# Fitting an antibody to the acidic face of a DUF1858 protein

A surface crowded with carboxylates is an awkward thing to bind. Aspartate and glutamate are comfortable in water, and a partner that covers them has to make up for the solvation they lose. The site on this bacterial DUF1858 domain-containing protein adds a second demand, because its acidic residues lie beside a loop carrying proline, tryptophan and cysteine. The binder, an antibody Fv, faces charged and oily chemistry at once.

The target sequence is: MSAQITLDTQIEDLVKNYPEAVGFLTRHGIRCIRCGEPLWCSLGELLDQDGVDDPHQLVTELNDFLKRK

The starting design is: VH: QVQLQQSGAEVKKPGSSVKVSCKASGGSSDDLKISWVRQAPGQGLEWMGGIISSLGLTNYAQKFQGRVTITADESTSTAYMELSSLRSEDTAVYYCAQKESSSSGLAYWGKGTLVTVSS VL: SYVLTQPPSASGTPGQRVAISCSGSNSNIGRRYVHWYQQLPGAAPKLLIYSNNKRPSGVPDRFSGSNSGTSASLAISRLQSEDEADYYCAALDSSLNALVFGGGTKVTVL

The predicted pose of the binder on its target:
């Protein structure tokens, strides 16, 4: 049923299926939504656009955060 | 596993419209994420637009804005592309292609629908 | 003209390595993943490489992708006659808010 979030996860699916992930990303300064609509790209592309130094580590932390919720 | 079945070839007159269907089957996703890509004879691939059905989200290439309408019917897992005000340069094979939630890129493609515009 | 630039053709003999370039900009390849599609004669395109360098199930490991800066490359090692096809790079473009394709490269096996 639920899948682990990866760098290939599409932002539209992240927003739809993991709303707590949007909060996590916002607290890290990463904006998934523009003008009321999800960005049309993958999580990996978004993190690269925002200059995240270690995207894999952030994804690991995000998955750990979602499991604790 | 995902199969995309497109409607058959069409011959159209300039100024008319065409509506091509794309039925998806065999997938595990409850969301229809379809792009429409055309290829004129001897030419490359050209993205026209796409739809994410669960969000009602559509996006159109600027070149086709105002002439193309992309819709989906989730109950039949079918996407549609309608192109209006047809011209001879719209003669092309029109492909639908589906994105998967677990991978980037257009993972599955229909066989294409030839639309010929001639008087 | 195409937003992503590819050479119109490339060729090799069986067993050789062929590389196909794809040049873009910071609005596409520089900030977005590159995907590659193979189109065999008379067929629909097929996803060959996604997310710069990943192969879908069923794609041989002699196909590989790489990228640096605003450019990407598809390499075909141990070239075979069935690799004779058109190859297209693709990426999202953030300024156009669209998927963009390269013009395609026809690979001929001599």
């Amino acid at each position: 049923m639920s899948a682990q979030i990866t760098l290939d996860t599409q932002i539209e699916d992240l927003v739809k299926n993991y709303p707590e992930a949007v909060g996590f990303l916002t607290r890290h300064g990463i904006r998934c939504i523009r003008c009321g609509e999800p960005l049309w790209c993958s999580l990996g592309e978004l993190l690269d656009q925002d200059g995240v130094d270690d995207p894999h580590q952030l994804v690991t932390e995000l998955n750990d955060f979602l499991k604790r919720k | 596993q995902v199969q995309l079945q497109q409607s058959g070839a069409e011959v159209k007159k300039p100024g008319s419209s065409v509506k091509v269907s794309c039925k998806a089957s065999g997938g595990s996703s409850d969301d229809l994420k379809i792009s429409w890509v055309r290829q004129a004879p001897g030419q490359g691939l050209e993205w026209m637009g796409g739809i994410i059905s669960s969000l009602g989200l559509t996006n159109y290439a600027q070149k086709f804005q105002g002439r193309v309408t992309i819709t989906a019917d989730e109950s039949t897992s079918t996407a549609y592309m309608e192109l209006s005000s047809l011209r001879s340069e719209d003669t092309a094979v029109y492909y639908c292609a589906q994105k998967e939630s677990s991978s980037s890129g257009l993972a599955y493609w229909g066989k294409g629908t030839l639309v010929t515009v001639s008087s | 003209s195409y937003v992503l630039t590819q050479p119109p053709s490339a060729s090799g003999t069986p067993g050789q390595r062929v590389a196909i370039s794809c040049s873009g900009s910071n609005s596409n390849i520089g900030r977005r993943y590159v995907h590659w599609y193979q189109q065999l004669p008379g067929a629909a395109p097929k996803l060959l490489i996604y997310s710069n360098n990943k192969r879908p199930s069923g794609v041989p490991d002699r196909f590989s992708g790489s990228n640096s800066g605003t450019s990407a490359s598809l390499a075909i090692s141990r070239l075979q006659s069935e690799d004779e096809a058109d190859y297209y790079c693709a990426a999202l473009d953030s300024s156009l808010n669209a998927l963009v394709f390269g013009g395609g490269t026809k690979v001929t096996v001599l």

No affinity measurements or experimental structures support what follows; every structure and outcome is a prediction. HC and LC mark the antibody's heavy and light chains, and residues are numbered sequentially along each chain, without an antibody numbering scheme.

In the starting model, HC covers target Q10, E12, D13 and K16 and reaches the loop around target E37 and W40. LC meets target D8, W40 and C41, along with G44, E45 and Q49 on a target helix. Each step makes a mutation in the parent sequence, meaning the best design so far, and is judged against it.

Step 1. HC S104G, in CDR-H3, ranks better than the starting design. The serine only grazes target D8, Q10 and S42, and the glycine keeps just a faint contact with target Q10. No new interaction explains the gain. Glycine allows backbone shapes that other residues resist, so it may let the loop settle more comfortably. The mutation joins the parent sequence.

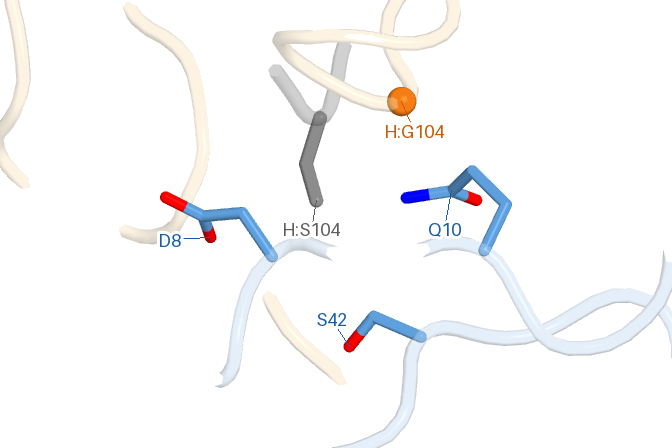
HC S104G near target D8, Q10 and S42, with the old side chain in gray, the new residue in orange and the target's residues in blue. Only one of the repeated predictions is pictured each time, with dashes for its possible hydrogen bonds; the text counts only contacts that most of the models share.

Step 2. HC S101K, also in CDR-H3, is expected to reduce affinity sharply. The serine makes a hydrogen bond to target D13, and with lysine in its place the complex has no reliable predicted arrangement. A positive charge beside an aspartate looks attractive on paper, but a long side chain probably cannot put its tip where the short hydroxyl sits. Serine stays.

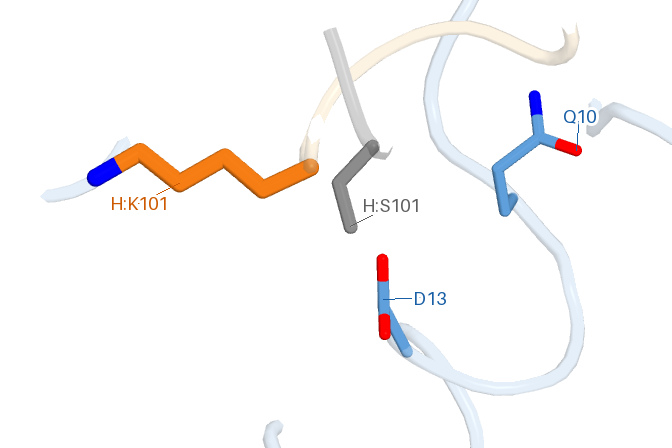
HC S101K with target Q10 and D13.

Step 3. HC L57A, in CDR-H2, leaves the ranking essentially unchanged. Leucine rests against target E37 and P38, whereas alanine merely brushes target W40. Giving up that packing at no clear cost suggests that it contributes little. With nothing gained, the parent sequence keeps its leucine.

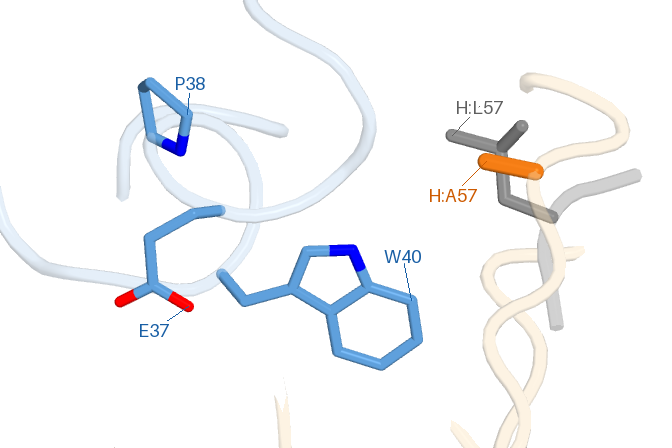
HC L57A beside target E37, P38 and W40.

Step 4. LC A98W, in CDR-L3, is computed to be favorable. Neither residue makes a lasting contact with the target, so the effect appears to be indirect. LC L96 now lies against target C41 and Q49, and HC L55 against target K16, while LC R32 loses its packing with target E45. The large indole may shift the neighboring loops, though the contacts do not establish how. The tryptophan is carried forward together with HC S104G.

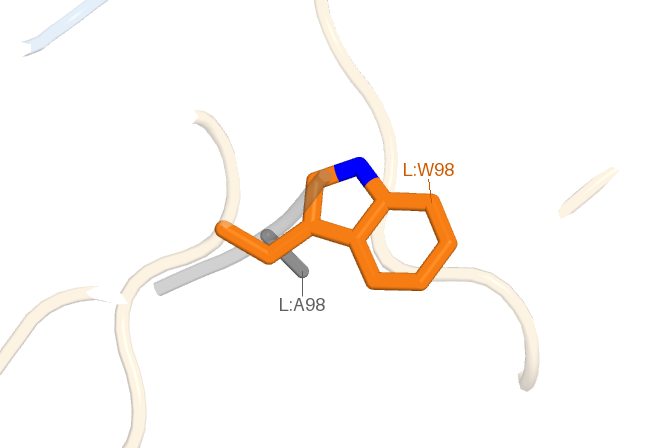
LC A98W, with no target residue near enough to be drawn.

Step 5. HC L57F ranks worse than the parent sequence. Phenylalanine covers target E37 and P38 just as leucine does, but other contacts move. HC S54 loses its hydrogen bond to target K16 and LC Y33 comes away from target G44, while LC R31 gains a salt bridge to target D48 and LC L96 meets target E45. Since alanine is tolerated here, a reasonable reading is that this position accepts lost bulk more readily than an added aromatic ring. Leucine remains.

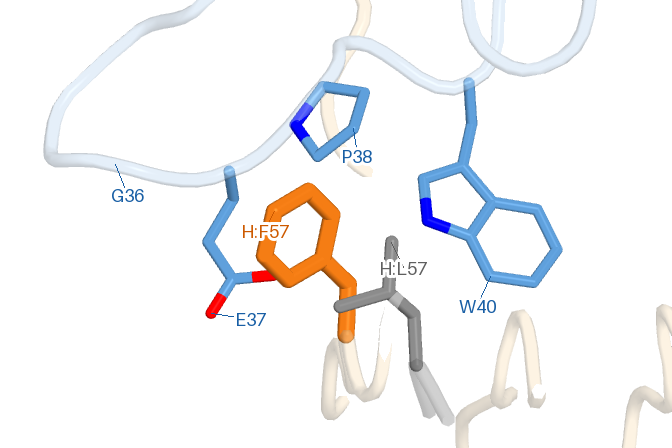
HC L57F alongside target G36, E37, P38 and W40.

Step 6. LC K54Y, in CDR-L2, is expected to reduce affinity. Lysine forms a salt bridge with target D8, which the neutral tyrosine hardly reaches. LC N97 also loses a hydrogen bond to the backbone of target W40. The LC R31 and LC L96 contacts from step 5 appear again without making up the difference. The charge pair with target D8 seems to matter, and the lysine is retained.

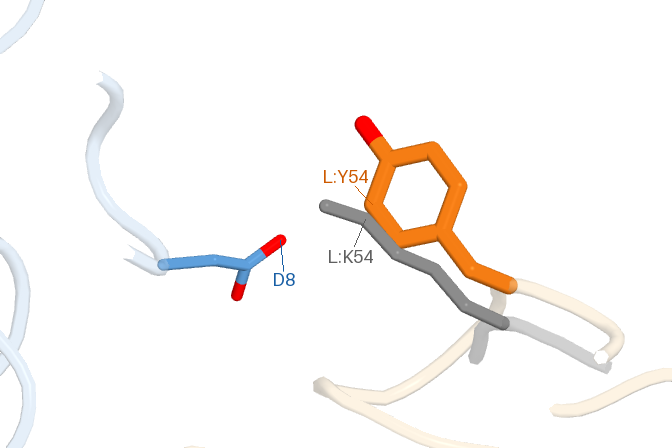
LC K54Y and target D8.

Step 7. HC G104S, which restores the original serine, ranks lower. Both residues make only a glancing contact with target Q10, so the contacts offer no explanation. The result does agree with step 1, and shows that the preference for glycine holds with LC W98 present. Glycine stays in the parent sequence.

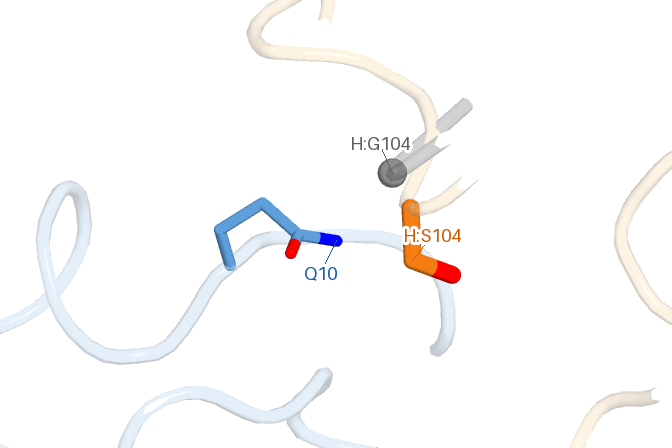
HC G104S next to target Q10.

Step 8. HC K33N, in CDR-H1, is computed to be unfavorable. Lysine lies along target E12 and forms salt bridges with both E12 and D13, while asparagine offers only a hydrogen bond to E12. Elsewhere, the hydrogen bonds from HC S54 to target K16 and from LC S51 to target D8 disappear, LC Y33 trades target G44 for D8, and the LC R31 and LC L96 contacts from step 5 return. A short neutral amide is probably a poor substitute for a cation serving adjacent carboxylates. The mutation is dropped.

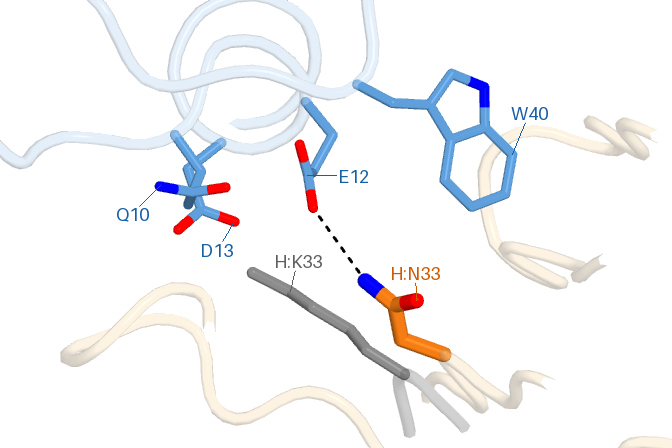
HC K33N among target Q10, E12, D13 and W40.

Step 9. HC S101F ranks worse. The ring presses against target A3 and D13 but cannot supply the serine's hydrogen bond to D13. Hydrogen bonds also go missing from HC S54 to target K16, from LC R32 to target Q49, and from LC N97 to the target W40 backbone, although the same LC R31 and LC L96 contacts form. Nonpolar packing seems a bad exchange for polar bonds here, and serine is kept.

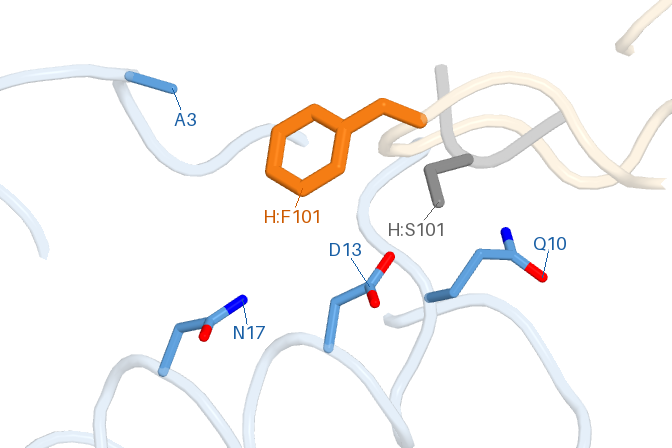
HC S101F with target A3, Q10, D13 and N17.

Step 10. LC R32D, in CDR-L1, ranks far lower than the parent sequence. Arginine donates a hydrogen bond to target Q49, on a helix that also carries E45 and D48. The aspartate variant cannot be placed on the target with confidence, so its contacts are unknown. It loses both reach and positive charge, and may well be repelled by that acidic helix. Arginine stays.

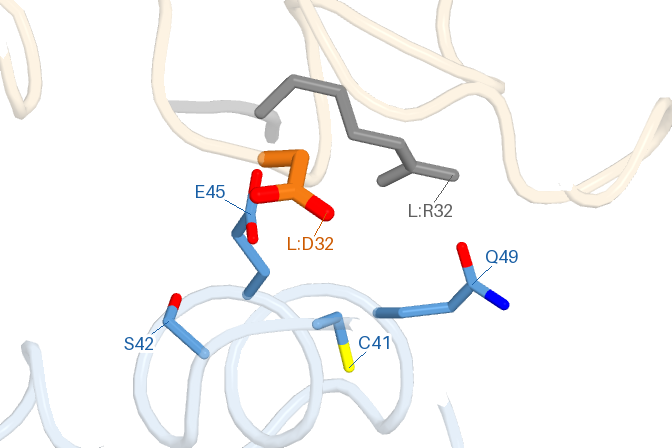
LC R32D, overlaid on the parent sequence's pose, with target C41, S42, E45 and Q49.

Step 11. HC S101L is expected to reduce affinity. Leucine only skims target D13, where serine makes its hydrogen bond. LC Y33 picks up packing with target D8 and the familiar LC R31 and LC L96 contacts appear, but they do not compensate. Like lysine and phenylalanine, leucine is larger than serine and lacks its hydroxyl, which points to a need for a small hydrogen bond donor. The parent sequence is unchanged.

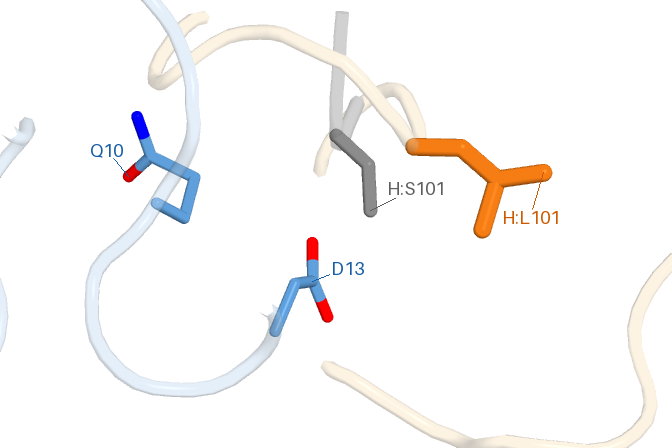
HC S101L near target Q10 and D13.

Step 12. LC R32N is computed to be strongly unfavorable. Replacing the arginine that bonds to target Q49 again leaves no trustworthy model of the complex. Asparagine is neutral, so repulsion alone cannot account for both this result and step 10. The likelier common cause is the loss of arginine's length, its positive charge, or both. This mutation is also set aside.

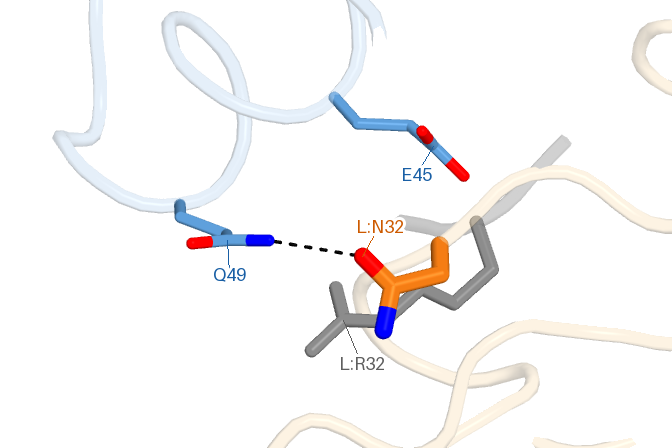
LC R32N beside target E45 and Q49.

Step 13. LC Y33E, in CDR-L1, ranks far worse. Tyrosine lies across target S42, G44 and E45, where a loop runs into a helix, and has a backbone hydrogen bond with E45. With glutamate, the binding geometry becomes uncertain. The mutation removes a broad aromatic surface and brings a negative charge toward target E45, and either could be responsible. Tyrosine is retained.

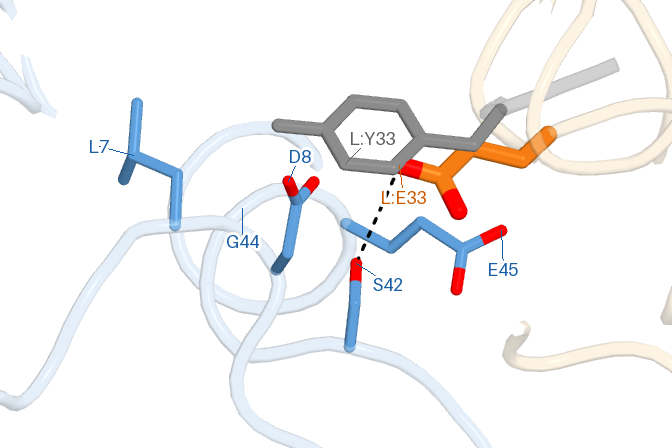
LC Y33E with target L7, D8, S42, G44 and E45.

Step 14. HC S101K, now in a parent sequence that includes LC W98, ranks lower. The penalty is milder than in step 2, and this time the contacts can be read. Lysine scarcely meets target D13, and no salt bridge to it replaces the serine's hydrogen bond. LC R31 pairs with target D48, while HC L55 leaves target K16. An opposite charge apparently helps only if the geometry lets it pair, and serine stays once more.

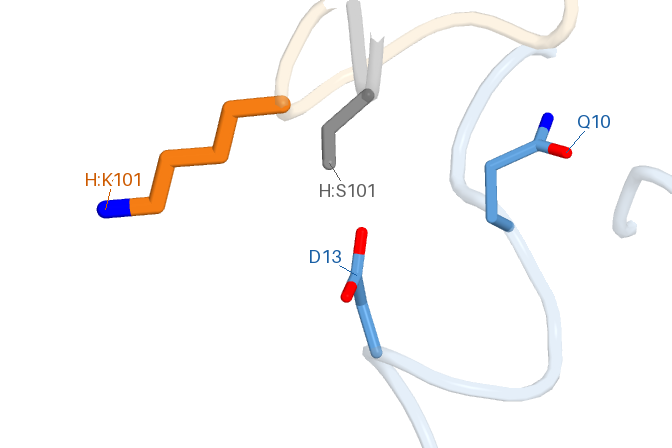
HC S101K in the design carrying LC W98, with target Q10 and D13.

Step 15. HC K99P, in CDR-H3, is expected to reduce affinity greatly. Lysine packs against target Q10, hydrogen bonds to it and forms a salt bridge with target E12. The proline variant yields no dependable bound structure. Proline can make neither polar interaction and also constrains the backbone, so lost contacts and a distorted loop are both plausible causes. The lysine remains.

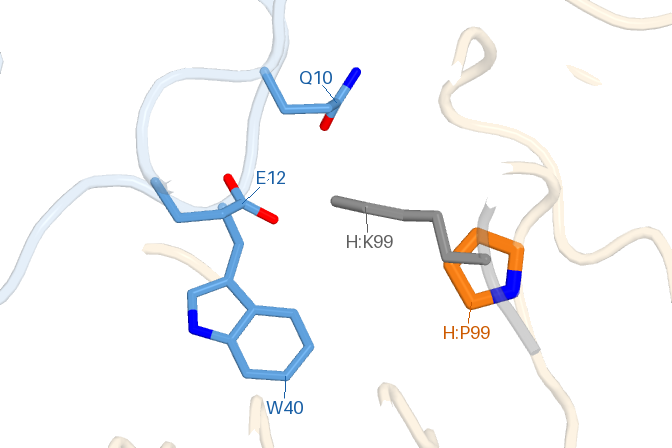
HC K99P near target Q10, E12 and W40.

Step 16. HC N59R, in CDR-H2, is expected to enhance affinity. Arginine keeps the asparagine's packing against target W40 and adds a hydrogen bond to the backbone of target P38. HC K99 gains a hydrogen bond to the target W40 backbone as LC N97 loses its own, HC L55 leaves target K16, and LC R31 bridges to target D48. That bridge also forms in several lower-ranked variants, so it is not enough by itself. The benefit more likely comes from arginine's ability to lie along an indole while reaching a backbone carbonyl. The mutation is kept.

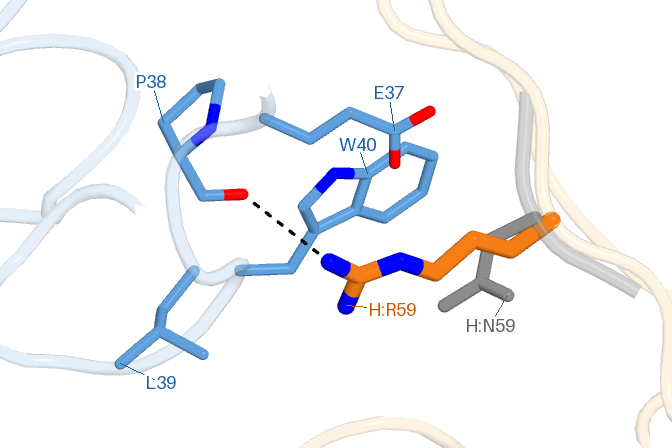
HC N59R with target E37, P38, L39 and W40.

The best design overall combines HC S104G/N59R with LC A98W. It ranks far higher than the starting design, and its interface is predicted with confidence.

Its sequence is: VH: QVQLQQSGAEVKKPGSSVKVSCKASGGSSDDLKISWVRQAPGQGLEWMGGIISSLGLTRYAQKFQGRVTITADESTSTAYMELSSLRSEDTAVYYCAQKESSSGGLAYWGKGTLVTVSS VL: SYVLTQPPSASGTPGQRVAISCSGSNSNIGRRYVHWYQQLPGAAPKLLIYSNNKRPSGVPDRFSGSNSGTSASLAISRLQSEDEADYYCAALDSSLNWLVFGGGTKVTVL

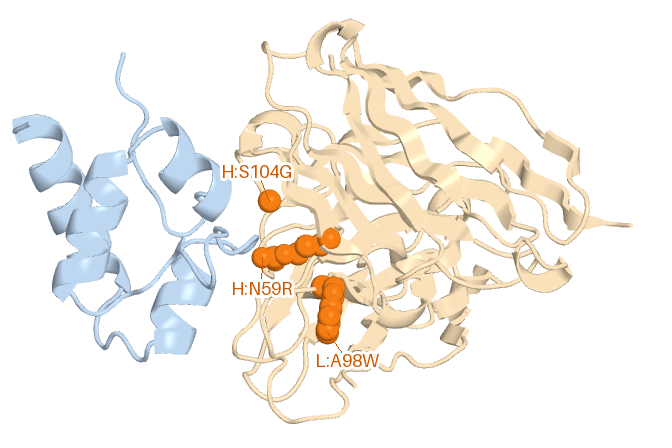
The whole final complex, with the target in pale blue, the binder in pale orange and the side chains that differ from the start as orange spheres.

On this target, the predictions favor positive charges placed where they can pair with particular carboxylates: HC K33 with target E12 and D13, HC K99 with target E12, and LC K54 with target D8. Along the helix carrying target E45, they favor an aromatic residue at LC 33 and a long cation at LC 32. Both replacements of LC R32 fare very badly, although it is not among the final model's contacts, where neighboring LC R31 engages target D48.

At the loop around target W40, the predictions favor arginine at HC 59, which combines packing with a backbone hydrogen bond. In CDR-H3 they favor small residues at two positions, serine at HC 101 to bond with target D13 and glycine at HC 104. Tryptophan at LC 98 helps without a steady target contact, so positions just outside the interface deserve attention too.

The changes to avoid, by these predictions, are removing the paired lysines, putting acidic residues at LC 32 or LC 33, enlarging HC 101 even with a positive side chain, and swapping HC L57 for a bulkier aromatic ring.